User: The target is SpoIIAA-like.

Target sequence: MTIKETPLASNAISIIETKFGNLYFYDNFLITEIFEGIIVGRKEFNKIFNLCLDIYDNDRPFGIVSHRVHPYSVNLFELIPISDKFNSVVANAVIAYTDISVKNFELEKRLLKFKGKFFNNLNSAISWTNKEVEKAK

Starting minibinder: MEYSEEEQEVIREALISVAEVVALASPSNEKSYESIKKKIEKFLENGLDEIEREDVDRMRELLADGDEDELARLAAKVMARVEQ

Predicted starting complex, target first:
Amino acid sequence: MTIKETPLASNAISIIETKFGNLYFYDNFLITEIFEGIIVGRKEFNKIFNLCLDIYDNDRPFGIVSHRVHPYSVNLFELIPISDKFNSVVANAVIAYTDISVKNFELEKRLLKFKGKFFNNLNSAISWTNKEVEKAK
Amino acid sequence: MEYSEEEQEVIREALISVAEVVALASPSNEKSYESIKKKIEKFLENGLDEIEREDVDRMRELLADGDEDELARLAAKVMARVEQ
Repeated sequence: MTIKETPLASNAISIIETKFGNLYFYDNFLITEIFEGIIVGRKEFNKIFNLCLDIYDNDRPFGIVSHRVHPYSVNLFELIPISDKFNSVVANAVIAYTDISVKNFELEKRLLKFKGKFFNNLNSAISWTNKEVEKAK
Repeated sequence: MEYSEEEQEVIREALISVAEVVALASPSNEKSYESIKKKIEKFLENGLDEIEREDVDRMRELLADGDEDELARLAAKVMARVEQ
């Protein structure tokens, strides 16, 4: 079930559609839904991160909730050199429904060294993310 | 800086670990893996002299410890630094 199919879509402060996925912004976090077959590299991540800096006033803590409805890949070669940007995100929640997406998340977490947690549902991921953001305020 | 054949092999093994990590993260993404291999080959031809000795020493330590994650991290950062 995508965000568009839930009440969360109507409650977003901002919705930004990009060539690589849809971004749903809320007070403390954004939810990403990356399109199937996309490879998320430096360009894609920087676009998302820069949008977050604009919306969250550059210094306000925020979380990213990665809703992996569709399989996509990350380019770890490109992301590792900019991994300090992942540390500035106070919570990285991943919601995934396949074994491959879960295995990819664990590898990404180890190699990018971010504070992240896996979930199998949106409500748990959002609840955890809000708690982590409130702790960082 | 000129490196011995042993040191060049340490660097080569570290760079190969980056390609292996990419393959694990995206096993069906043949184009990304081939792109990384091409970058590694180009780097080996032209970039060895720009690698700092401290990085080579650290690569050697990580190889000896079997720390493949940190080896891949270091190699990716070194390649990005040199290619800038």

Model: All structures and outcomes here are computed predictions, untested by experiment.

User: Binder Lys77, in helix 4, rests against target Ile80. Is the K77E variant predicted to be the better binder?

Model: No, predicted worse, so the starting design remains the reference. Glu77 only grazes target Ile80 and Pro81, and binder Lys39 loses contact with target Phe77. Lysine's longer hydrocarbon stem may cover Ile80 better in this particular design.

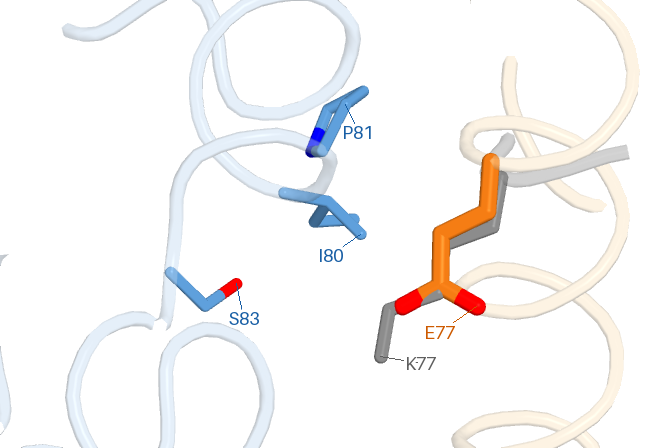
K77E is shown with the old side chain gray, the new one orange, and target Ile80, Pro81 and Ser83 blue. Dashes in these pictures mark polar contacts in a single prediction; only those that persist from model to model count as bonds in the text.

User: In helix 4, Glu70 forms a salt bridge with target Lys113, and Ala80 touches target Pro81. What would you anticipate from E70A/A80E?

Model: A large predicted decline, with no reliable bound arrangement. Removing a charge pair could hurt, as could pressing a carboxylate against proline, but this trial cannot separate the two.

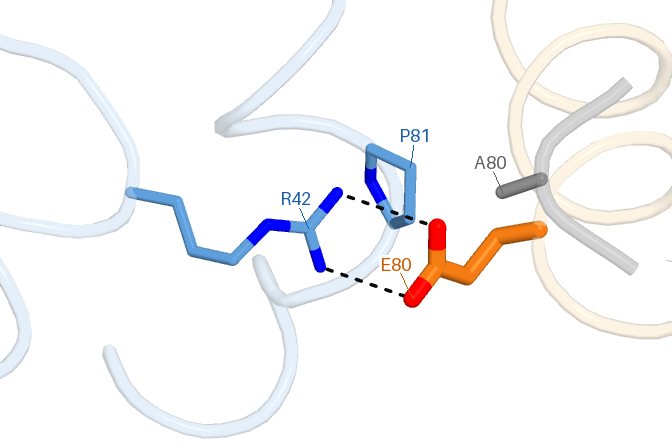
A80E is shown with target Arg42 and Pro81.

User: Binder Asp69 touches target Leu111 and pairs with Arg110. Binder Arg73 lies against target Ile80, Leu111 and the similarly charged Lys113, hydrogen bonding to Leu111's backbone. Is binding preserved in D69E/R73L/A80I, which also replaces the alanine beside target Pro81?

Model: No, predicted binding is greatly reduced, and the binder's placement is uncertain. Leucine cannot supply arginine's hydrogen bond, and isoleucine may crowd Pro81, though no single substitution can be blamed.

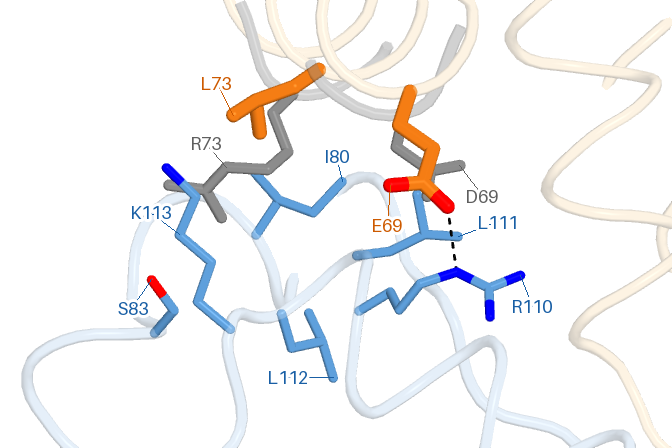
R73L and D69E are shown with target Ile80, Arg110, Leu111 and Lys113.

User: In helix 2, Lys31 and Ser35 make no consistent target contact, while Ile36 touches target Phe77. Would K31R/S35K/I36M give me a better binder?

Model: Yes, a better binder is predicted, and it becomes the reference. Met36 still meets Phe77, while Arg31 and Lys35 make no lasting contact. Flexible methionine may fit the aromatic ring better, but its contribution is not isolated.

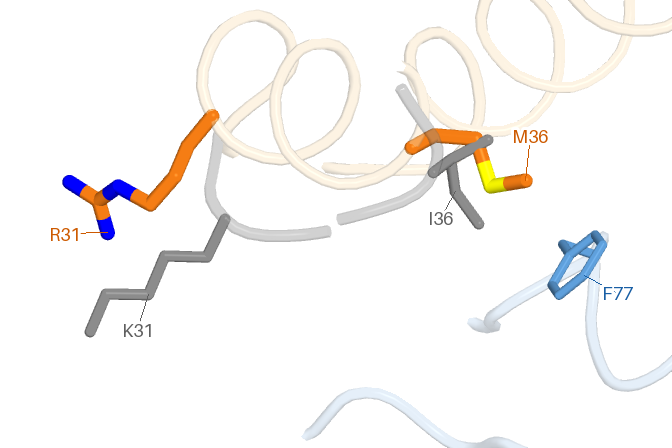
I36M and K31R are shown with target Phe77.

User: Ala64, in helix 3, has no stable contact with the target. Is A64E going to bind worse?

Model: No, it is predicted to bind better and is carried forward. Glu64 has no stable partner on the target either, so the contacts do not explain the gain.

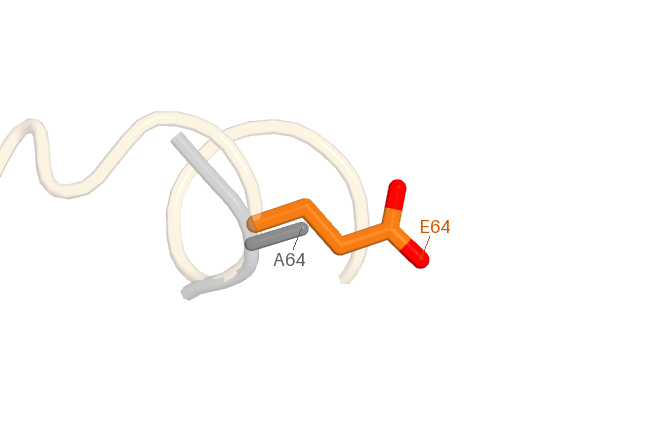
A64E is shown, with no target residue near enough to draw.

User: Ser32, in helix 2, also lacks a regular target partner. Would S32I be preferred over the reference?

Model: No, the reference is predicted to bind better. Ile32 reaches target Ile39 and Asn75, while binder Val21 loses target Leu76. The added packing may come with a shift in fit that this design accommodates poorly.

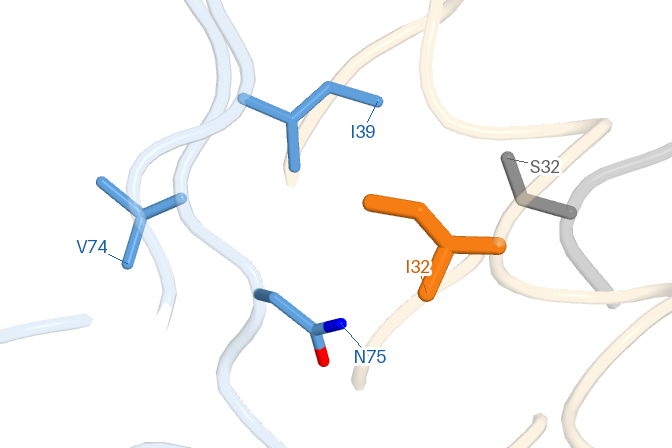
S32I is shown with target Ile39, Val74 and Asn75, the old binder overlaid on the new pose.

User: Binder Glu70 pairs with target Lys113, and Met79, also in helix 4, touches target Phe77. Is E70Q/M79L predicted to be the better binder?

Model: No, predicted far worse, without a dependable pose. Glutamine removes the charge that complements Lys113, and branched leucine may fit Phe77 less well than methionine. Either could contribute.

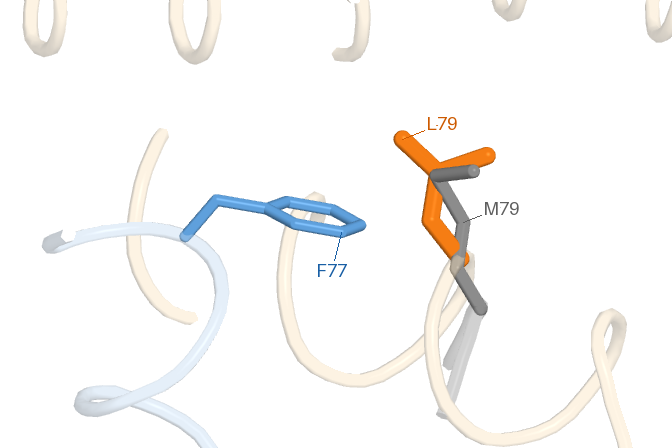
M79L is shown with target Phe77.

User: Neither binder Asn29, in a loop, nor Ser32 consistently touches the target. What would you anticipate from N29D/S32I?

Model: A predicted improvement, making this the reference. Asp29 touches and hydrogen bonds to target Ser73, and Ile32 again meets target Ile39 and Asn75. Binder Val22 gains target Phe77, binder Leu24 gains target Leu107, and binder Ser26 makes a backbone hydrogen bond with target Asn104. Binder Val21 and Ala25 lose target Leu76. Since S32I alone fares worse, Asp29 plausibly anchors an arrangement that suits the isoleucine.

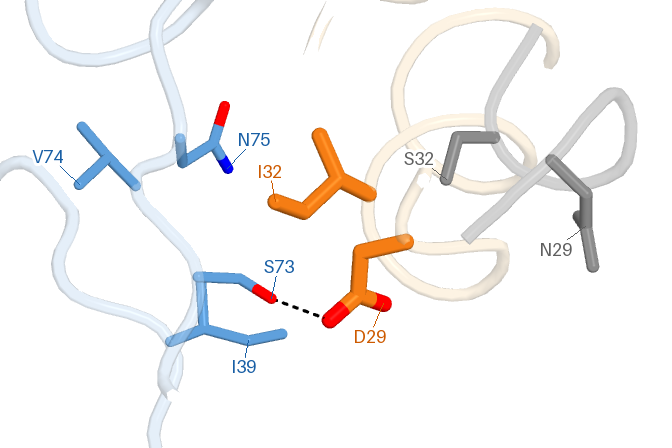
S32I and N29D are shown with target Ile39, Ser73 and Asn75, the old binder overlaid on the new pose.

User: Binder Asp29 bonds to target Ser73, and binder Arg31 now touches target Ile39 and hydrogen bonds to the backbone of target Gly37. Is binding preserved in D29E/R31Q?

Model: No, it is predicted to fall sharply, and no trustworthy pose emerges. Glutamate keeps the charge but may overshoot Ser73, while glutamine may be too short to reach Gly37.

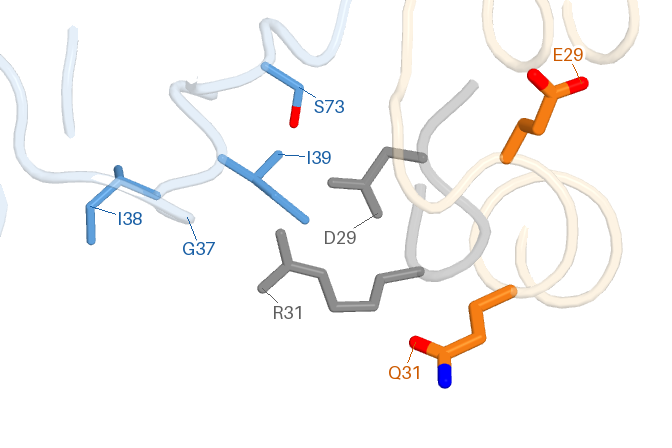
R31Q and D29E are shown with target Gly37, Ile39 and Ser73.

User: D29L/R73M replaces the binder's hydrogen bond partners for target Ser73 and the Leu111 backbone. Would ordering it give me a better binder?

Model: No, a much worse one is predicted, with its position on the target unresolved. Both new side chains are nonpolar, so the likely cost is hydrogen bonding that packing alone cannot replace.

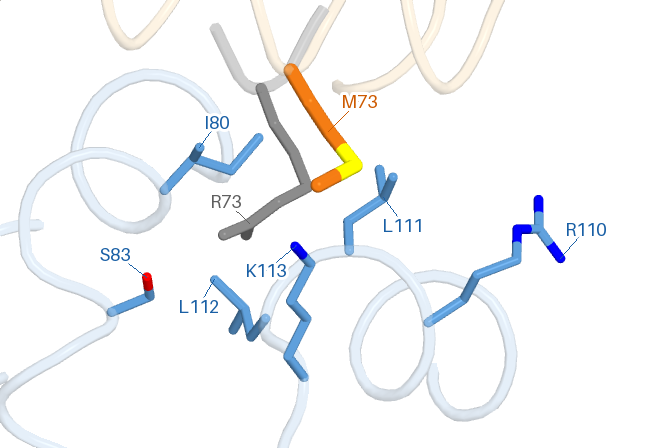
R73M is shown with target Ile80, Ser83, Leu111 and Lys113.

User: Binder Ser28, in the loop, has no persistent target contact, and Lys77 leans on target Ile80. Is S28V/K77E going to bind worse?

Model: No, it is predicted to bind better and becomes the reference. Val28 makes no persistent contact, and Glu77 just brushes target Ile80 and Pro81, so the contacts offer no clear explanation. K77E alone hurts the starting design, suggesting that Val28 or the intervening substitutions make the difference.

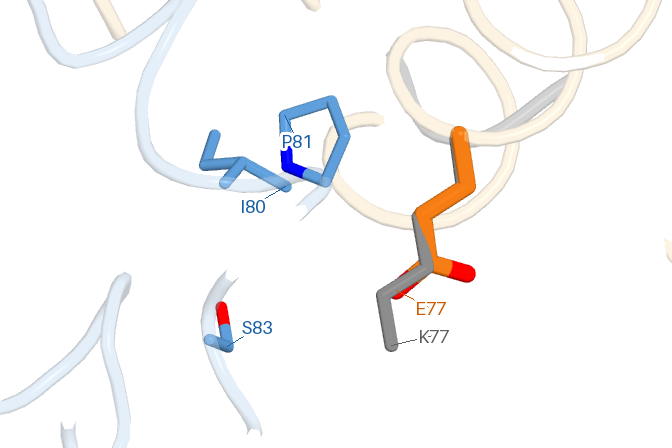
K77E is shown with target Ile80, Pro81 and Ser83.

User: In helix 1, Val18 touches target Phe77 and Val21 touches target Leu111. Would V18I/V21Y be preferred over the reference?

Model: No, the reference is predicted to bind far better. Ile18 keeps Phe77, and Tyr21 reaches target Leu107 as well as Leu111, but binder Ser26 loses its backbone hydrogen bond with target Asn104. The extra bulk may push the helix and following loop out of position.

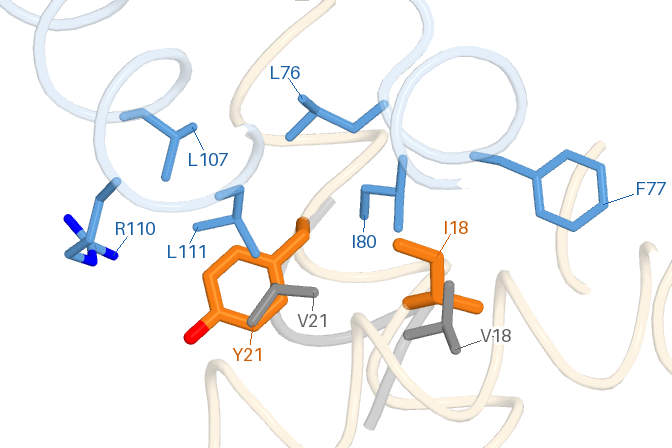
V21Y and V18I are shown with target Phe77, Leu107 and Leu111.

User: Binder Ile32 sits against target Ile39 and Asn75, and binder Glu70 pairs with target Lys113. Is I32Y/E70W predicted to be the better binder?

Model: No, predicted far worse, with no convincing bound structure. Tyrosine may be too large for the isoleucine's site, and tryptophan cannot form the salt bridge. Their separate effects are unknown.

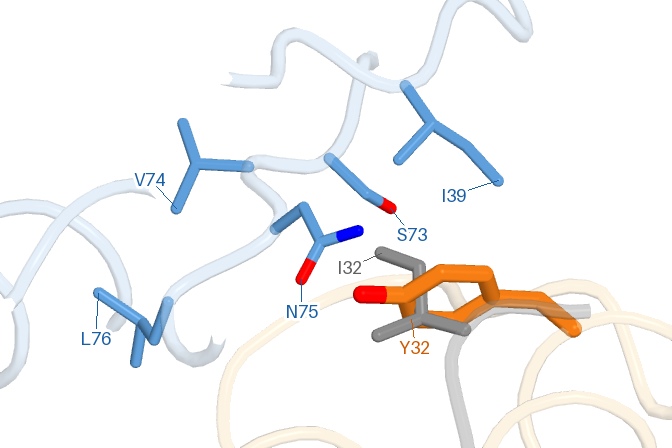
I32Y is shown with target Ile39, Ser73 and Asn75.

User: Binder Leu24 touches target Leu107, Asp29 bonds to target Ser73, and Ala76, in helix 4, touches target Ile80. What would you anticipate from L24Q/D29V/A76V?

Model: A steep predicted decline. Gln24 hydrogen bonds to target Arg110, Val29 scarcely reaches Ser73, and Val76 meets target Phe77, Ile80 and Pro81. Meanwhile, binder Val18 loses Phe77, and binder Arg31 loses target Gly37 and Ile39. The new contacts apparently cannot repay the lost packing and hydrogen bonds.

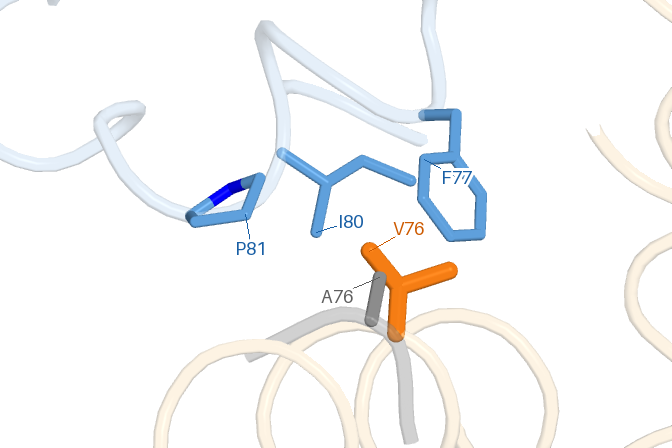
A76V is shown with target Phe77, Ile80 and Pro81.

User: Binder Arg31 engages target Gly37 and Ile39. Binder Arg73 still contacts target Ile80, Leu111 and Lys113, and now also hydrogen bonds to target Ser83. Is binding preserved in R31L/R73A?

Model: No, predicted binding drops greatly, and the binder cannot be placed reliably. Neither new side chain can hydrogen bond to the target backbone, and alanine also gives up arginine's long packing surface. Either substitution may be responsible.

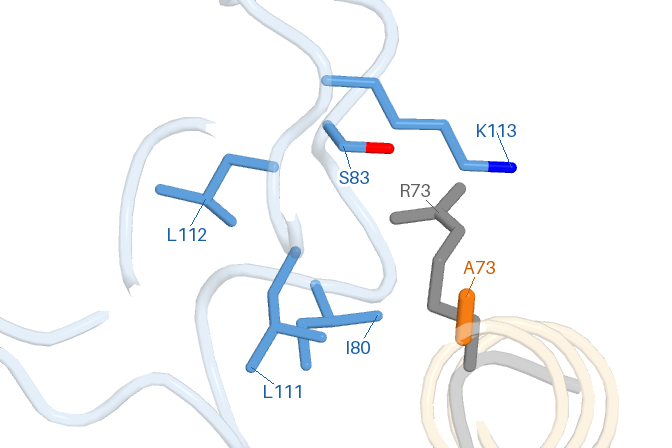
R73A is shown with target Ile80, Ser83, Leu111 and Lys113.

User: Binder Ser26, in the loop, touches target Ile100 and has a backbone hydrogen bond with target Asn104. Binder Met36 meets target Phe77. Would S26D/M36I give me a better binder?

Model: No, a worse one is predicted, so the reference stays. Asp26 keeps serine's contacts and adds a salt bridge with target Lys103. Ile36 retains Phe77, which binder Ala76 now touches too. These contacts do not explain the decline, though stripping water from aspartate or losing methionine's flexibility might.

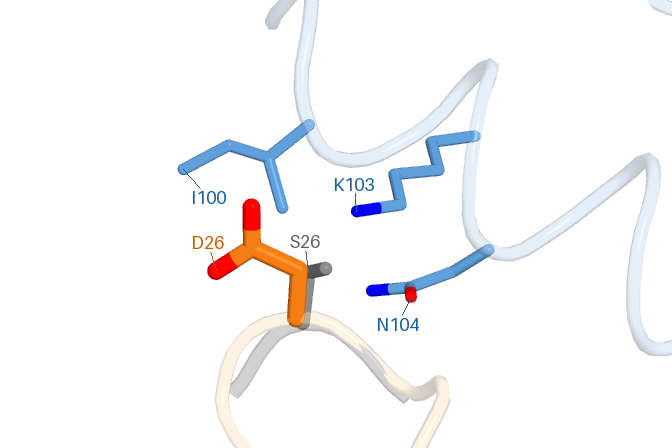
S26D is shown with target Ile100, Lys103 and Asn104.

User: Which design is best overall?

Model: The one carrying S28V/N29D/K31R/S32I/S35K/I36M/A64E/K77E. It is predicted to bind far better than the start, with a confidently modelled interface.

Its sequence: MEYSEEEQEVIREALISVAEVVALASPVDERIYEKMKKKIEKFLENGLDEIEREDVDRMRELLEDGDEDELARLAAEVMARVEQ

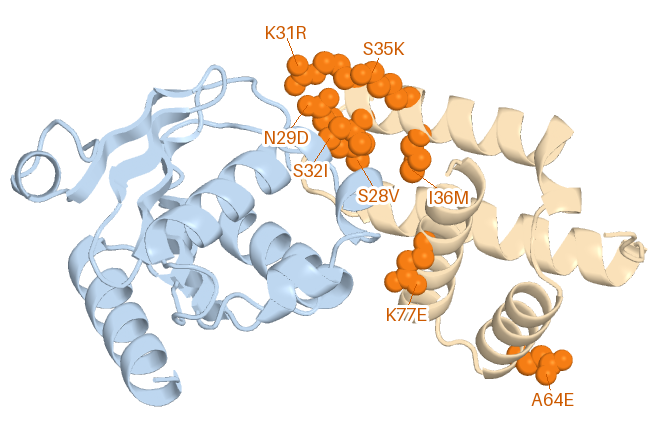
The final complex is shown with the target pale blue, the binder pale orange, and side chains that differ from the start as orange spheres.

User: What does this target want from a binder?

Model: The predictions favor closely fitted nonpolar side chains. Binder Val18, Val22, Met36 and Met79, together with Lys39, surround target Phe77. Binder Val21 and Leu24 cover target Leu111 and Leu107, while the binder's small Ala76 and Ala80 meet target Ile80 and Pro81.

Around that patch, they favor polar groups with suitable reach: binder Asp29 for target Ser73, binder Arg31 and Arg73 for the target backbone at Gly37 and Leu111, and acidic binder Asp69 and Glu70 opposite target Arg110 and Lys113. Binder Ile32, against target Ile39 and Asn75, is favored when Asp29 accompanies it.

They disfavor variants that remove those polar partners, put tyrosine at binder position 21 or 32, or enlarge binder Ala76 or Ala80, although that evidence comes from combined substitutions. Extra contacts alone are a poor guide to predicted binding, so each substitution is best judged in the design that will carry it.